# Reshaping a minibinder for a halobacterial STAS/SEC14 protein

The target is a STAS/SEC14 domain-containing protein from Halobacteria, or possibly one domain of it: MYEKLDRSSGRVVGYRVRDELSEADVEAMLEDVGETIREEGSARVLVYMPTVPVPDVDALDEDVGFWLQHGDDVEKYAVVGDNRLLEWVTGLEDRVTGVDFEYFDAADLDDAWAWLREDESA

The starting design is a 93-residue minibinder: SREEEIAELEQDIRDLTGLIYLSIMFYRGLVGRTINRTRRAVERTSSEREKIRLIREAIRRIIEIIRDGIRDITGLIIELIRAIIRLIEVEGN

Computed backbone of the complex, before any changes:
Amino acid sequence: MYEKLDRSSGRVVGYRVRDELSEADVEAMLEDVGETIREEGSARVLVYMPTVPVPDVDALDEDVGFWLQHGDDVEKYAVVGDNRLLEWVTGLEDRVTGVDFEYFDAADLDDAWAWLREDESA
Amino acid sequence: SREEEIAELEQDIRDLTGLIYLSIMFYRGLVGRTINRTRRAVERTSSEREKIRLIREAIRRIIEIIRDGIRDITGLIIELIRAIIRLIEVEGN
């Protein structure tokens, strides 16, 4: 399941994601990000995962159209979560060439929002 | 205790399952981003030689993404299988 976070504004949008993540959940979040991109010209996304979510198998290919259309329109990604996610994200950091991608501990959620709003002068 | 170990293994299995699915989405996202970035770069370029260079670079990047994805996801699957085997062993004793 997902929930849009109240601190979302302008090009900066955030979501809490937990438990099972259905195909409809993924579709709704990607449409919301796509709408933000259409309105603002780009997006900066925060994903708060307090526990490791389990996407439904049907959700796995829901994002293909989004990435083909908007793949370079997300300027920054912040992943906020716990120790298991840190291990996973650390293994991925070398894969994310040319994208501002940062991991934050749940205790540093305020720092994640601040980092996403840096250089928001456009 | 045995009950504590079972609970930890069950949580590890759930987490590993979630991470496998998240990794599939992540690597597919990287492929899609590479395609989109390359398409836009080709659209901004009038030189046929430069267009060919951009496309070759994108193919190389996509192959790297797929290779890295297979390696990382296979590693998670192996961890998952080991946790399942351990759980069966603990429950059988």

The binder's first helix runs from the target's Arg84 and Trp88, past Pro55 and Leu60, to the acidic Asp72 and Asp73. Its second helix lies beside target Arg95. All structures and outcomes here are computed predictions, not measurements. Each mutant carries replacements in the binder and is compared with the baseline, the best design so far.

## Around the site

What happens when G18Y enlarges a glycine grazing target Val52 to Pro55, and N36S shortens an asparagine hydrogen-bonded to the backbone of target Leu68 and Gln69? The mutant scores far below the baseline and cannot be placed reliably on the target. Tyrosine may lack room, but neither replacement is tested alone.

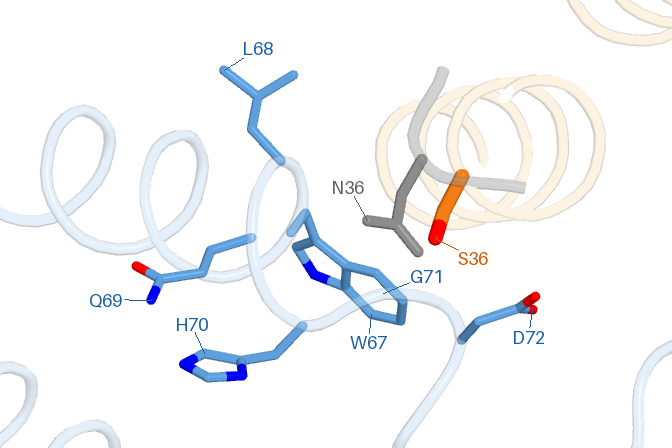
N36S beside target Leu68 and Gln69, with the old side chain gray, the new one orange and target residues blue. Only one of the repeated predictions is pictured each time, with dashes for its possible hydrogen bonds; a bond that most other predictions lack is treated as absent in the text.

How about R39P, at an arginine brushing target Leu68 and Gln69, with D72N, at an aspartate salt-bridged to target Arg95? The pair is predicted to be neutral and is not kept. Binder Pro39 makes no lasting contact, while Asn72 skims target Trp88, Gly91 and Leu92. A new bridge from binder Arg71 to target Glu93 may offset the lost one.

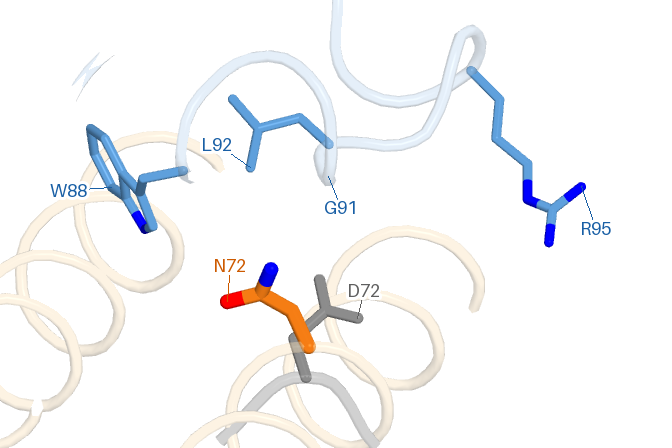
D72N near target Trp88, Gly91, Leu92 and Arg95.

Does it matter if D12E lengthens an acid paired with target Arg84? The mutant scores level with the baseline, which stays. The glutamate finds no steady partner, suggesting that this salt bridge contributes little.

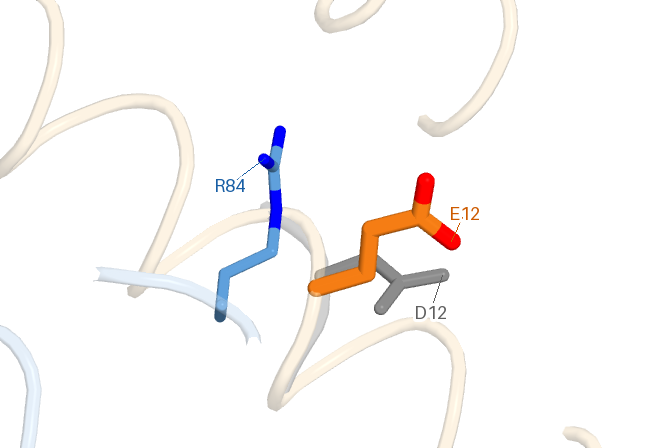
D12E near target Arg84.

What if L19Y alters a leucine against target Val52, Arg84 and Trp88, G29F enlarges a glycine grazing target Asp63 and Trp67, and D72G removes a bridge to target Arg95? The combination is predicted to be tolerated, without gain, and is set aside. The tyrosine keeps the leucine's partners and adds target Leu85, the phenylalanine meets target Trp67, Tyr77 and Val99, and the glycine loses contact. Gains and losses may cancel.

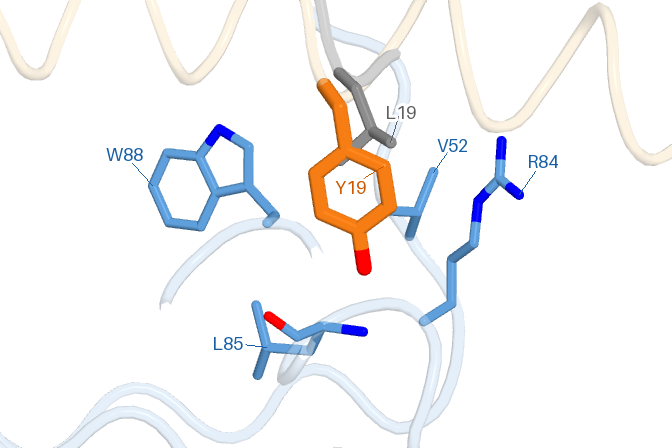
L19Y among target Val52, Arg84, Leu85 and Trp88.

## The middle of the first helix

Binder Met25 rests against target Val26, Pro55 and Leu60, so what does M25F do? It is predicted to be beneficial and becomes the baseline. The ring lies against target Asp63 and Trp67, and binder Arg28 gains a salt bridge to that aspartate. A broad, rigid side chain probably fills this space better than flexible methionine.

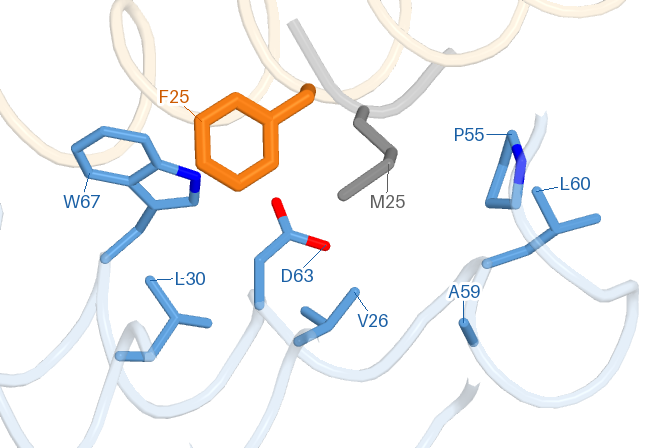
M25F among target Pro55, Leu60, Asp63 and Trp67.

What follows when L19D puts an acid where leucine meets target Val52, Arg84 and Trp88? It is predicted to be severely damaging, and no dependable binding arrangement emerges. Despite the nearby arginine, the likely cost is lost hydrophobic packing and a charge partly stripped of water.

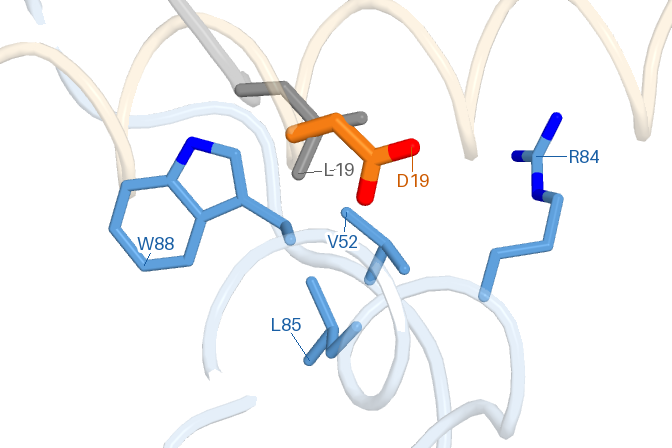
L19D beside target Val52, Arg84 and Trp88.

What if Y21F removes the hydroxyl from a tyrosine lying on target Pro55 and Leu60? This mutant scores below the baseline. The ring keeps Pro55 but trades Leu60 for target Val57, a shift that does not clearly explain the decline.

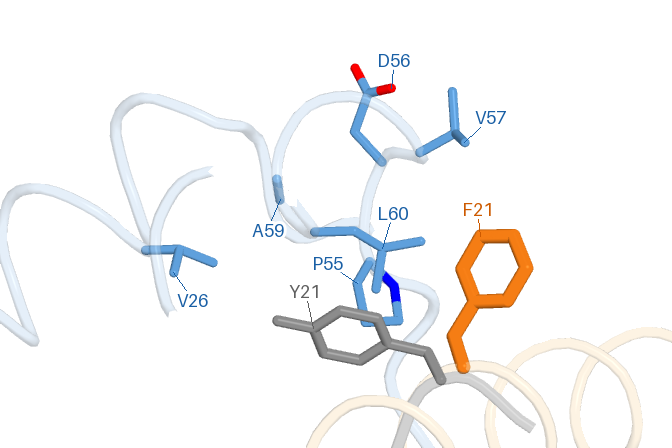
Y21F near target Pro55, Val57 and Leu60.

How do L19D and Y21F, at those same target patches, fare alongside R49E, at an arginine off the interface? The mutant scores far below the baseline, with no trustworthy placement. L19D, so costly alone, is probably explanation enough.

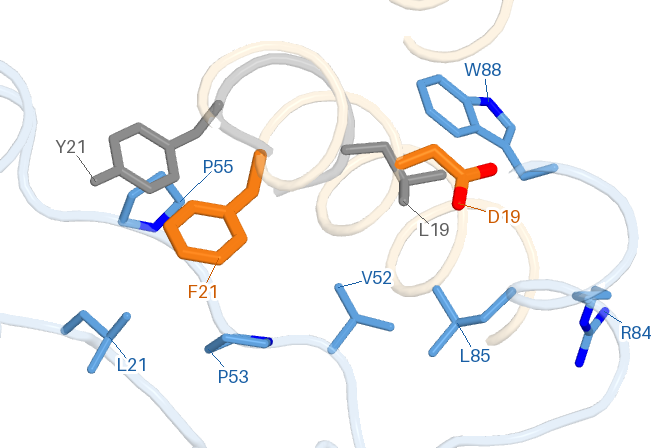
Y21F and L19D with target Val52, Pro55, Arg84 and Trp88.

And if Y21F accompanies R28Q, at an arginine that bridges to target Asp63, hydrogen-bonds to the Leu60 backbone and touches Val64? The pair is predicted to be advantageous, and both replacements enter the baseline. The phenylalanine again meets target Pro55 and Val57, while the glutamine rests on Leu60 and Val64. Since Y21F alone loses ground, R28Q appears responsible, at least in this pairing. A shorter, neutral side chain may suit these nonpolar neighbors.

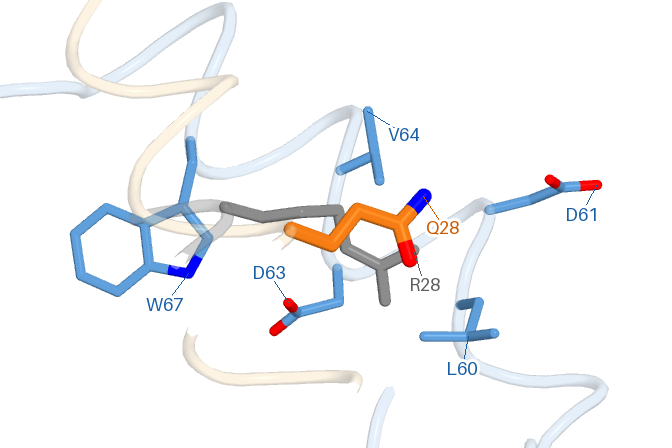
R28Q beside target Leu60, Asp63 and Val64.

Binder Phe25 now touches target Pro55, Val57, Ala59, Leu60 and Asp63. What comes of F25R together with N36S, at the asparagine bonded to target Leu68 and Gln69, and D68E, at an acid paired with target Arg95? The set is predicted to be strongly deleterious. The new arginine bridges to Asp63 and the glutamate keeps Arg95, but the serine merely touches target Gly71. Losing the ring and losing the backbone hydrogen bonds may both contribute.

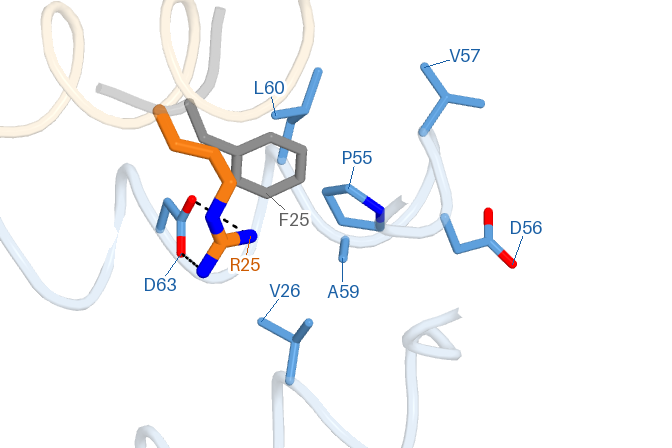
F25R among target Pro55, Val57, Leu60 and Asp63.

## Charged flanks and the second helix

What is the effect of D15E, at an acid touching target Val52 and bridging to Arg84, plus R33F, at an arginine bonded to target Asp72 and the backbone of Gly71, Thr97 and Gly98? The mutant scores below the baseline. Both new side chains still touch the target, but their salt bridges and hydrogen bonds are gone. Packing alone apparently does not compensate.

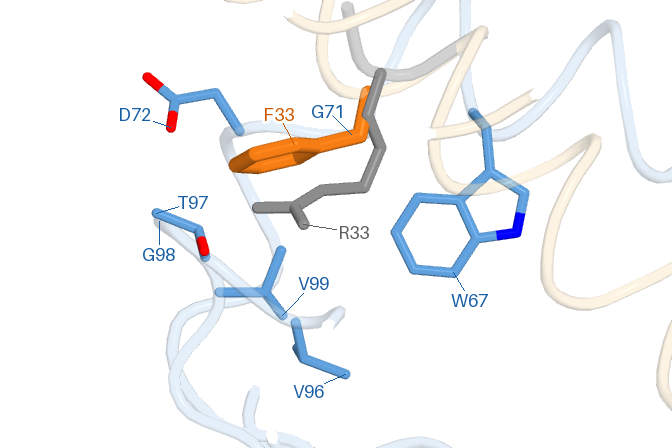
R33F near target Gly71, Asp72, Gly98 and Val99.

What if F25R, at the ring beside target Pro55 and Leu60, comes with D12E, at a partner of target Arg84, and I85E, away from the target? The result is predicted to be severely damaging. Binder Arg25 again bridges to target Asp63, while the glutamates make little or no contact. With D12E neutral earlier, suspicion falls on the lost ring, though I85E could disturb the binder's own fold.

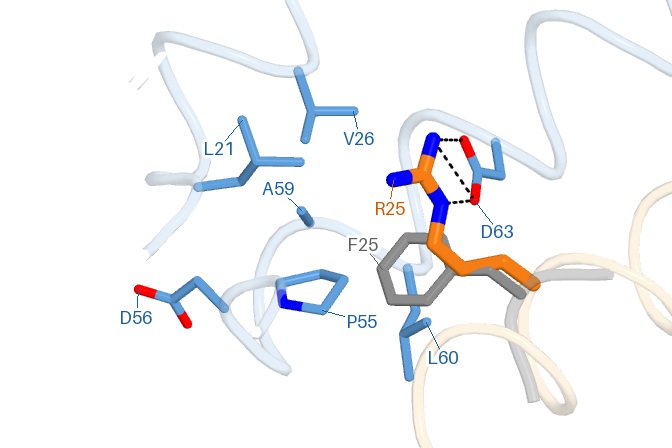
F25R with target Val26, Pro55, Leu60 and Asp63.

Binder Asp68 and Asp72 both pair with target Arg95, while binder Thr17 has no regular partner, so how do T17I, D68N and D72V fare? Together they are predicted to be beneficial and are carried forward. The asparagine hydrogen-bonds to the backbone of target Gly91 and Glu93 and touches Val96. The valine sits against Gly91, and the isoleucine stays out of contact. Uncharged side chains may let the second helix settle against this backbone, although no single replacement can be credited.

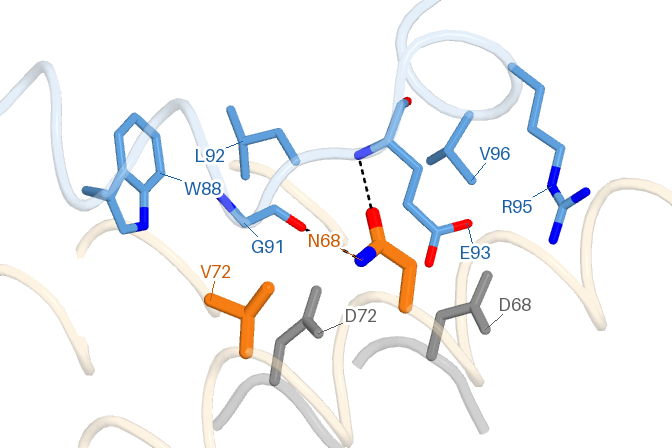
D68N and D72V near target Gly91, Glu93, Arg95 and Val96.

## Along the first helix's contact face

What does N36R do to an asparagine that now hydrogen-bonds to the backbone of target Leu68, Gln69, Gly71 and Asp72? It is predicted to be deleterious. The arginine still touches Leu68 but bonds only to Gln69, suggesting that the compact amide fits this backbone better.

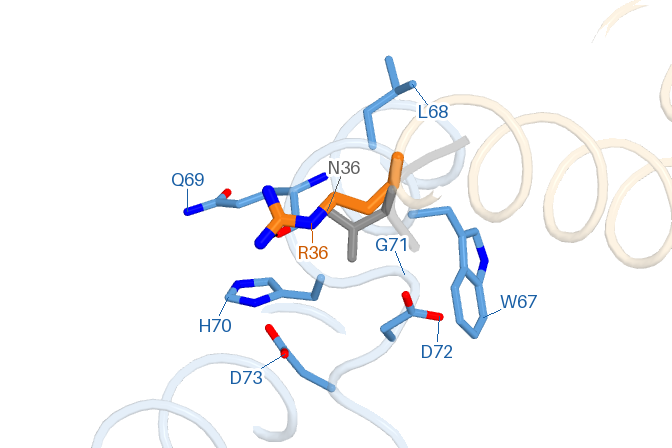
N36R beside target Leu68, Gln69, Gly71 and Asp72.

What about L22F, enlarging a leucine set against target Met49 and Trp88? It scores below the baseline. The ring keeps Met49 and reaches target Leu86, Val89 and Thr90, but leaves Trp88. Its bulk may shift the helix, since binder Asp15 and Phe25 also lose contacts.

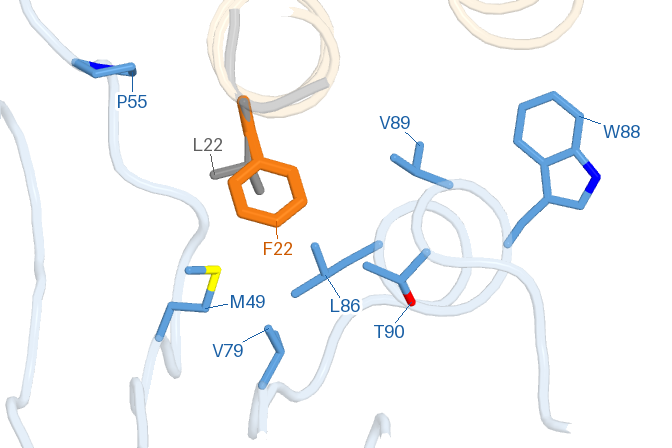
L22F among target Met49, Leu86, Trp88 and Val89.

Does R40K make a difference, where arginine bonds to the target's Gln69 backbone, touches Asp72 and bridges to Asp73? It is predicted to be neutral, and arginine stays. Lysine bridges to both target aspartates, so positive charge may be what counts.

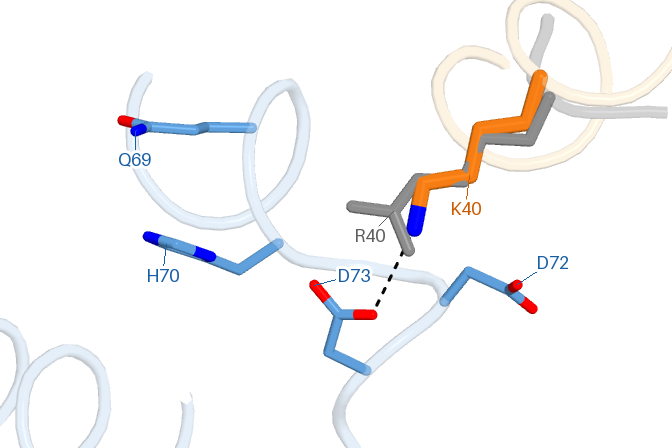
R40K near target Gln69, Asp72 and Asp73.

What happens when F25K replaces the ring beside target Pro55 and Leu60, R37E reverses a charge paired with target Asp72 and Asp100, and R67E reverses one paired with target Glu93? The mutant scores far below the baseline. The lysine bridges to target Asp63 but packs less widely, binder Glu37 faces the like charge of target Asp72, and binder Glu67 loses contact. Reduced packing and repulsion are both plausible causes.

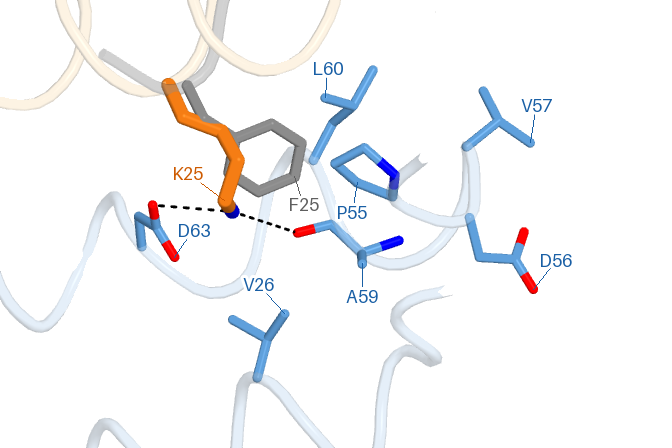
F25K among target Pro55, Ala59, Leu60 and Asp63.

Binder Leu30 and Ile65 both lean on target Val96, so what comes of shrinking them with L30S and I65V? The pair is predicted to be damaging. The serine hydrogen-bonds to the Val96 backbone and the new valine stays in contact, but that bond probably does not repay the lost nonpolar surface.

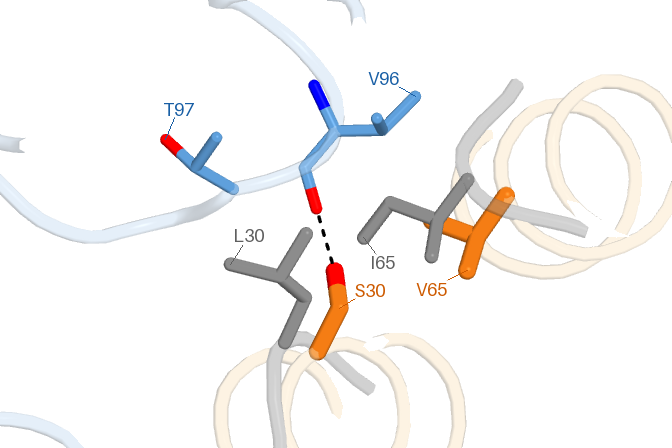
L30S and I65V beside target Val96 and Thr97.

## The whole interface

The best design carries T17I, Y21F, M25F, R28Q, D68N and D72V, and it scores far above the start with a confidently predicted interface: SREEEIAELEQDIRDLIGLIFLSIFFYQGLVGRTINRTRRAVERTSSEREKIRLIREAIRRIIEIIRNGIRVITGLIIELIRAIIRLIEVEGN

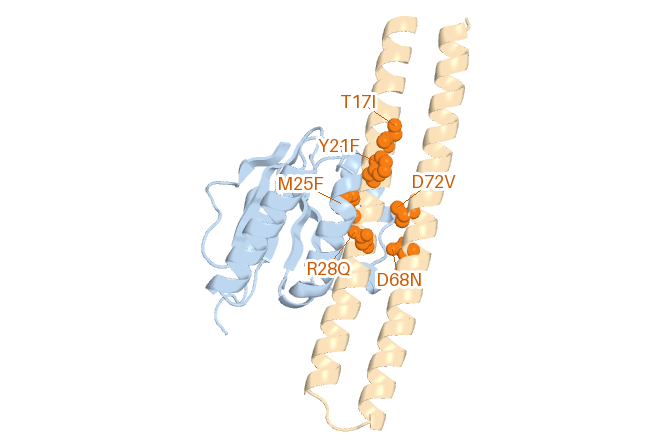
The final complex, with the target pale blue, the binder pale orange and side chains that differ from the start as orange spheres.

The predictions favor a hydrophobic center on the binder's first helix: phenylalanine at 25 against the target's Pro55 to Asp63 stretch, and leucines at 19 and 22 around target Trp88. Tyrosine also appears acceptable at 19, while phenylalanine at 21 is favored only in company with glutamine at 28.

Around that center, they favor asparagine at binder position 36 for backbone hydrogen bonds, and arginine or lysine at 40 facing the target's acids. Evidence from combined replacements also supports arginines at 33 and 37, leucine at 30, and uncharged residues at 68 and 72 near target Gly91.

They disfavor aspartate at 19, phenylalanine at 22 and arginine at 36, and probably bulk at 18 and acid at 37. Positive charge at 25 also looks best avoided, even though it forms a modelled salt bridge with target Asp63.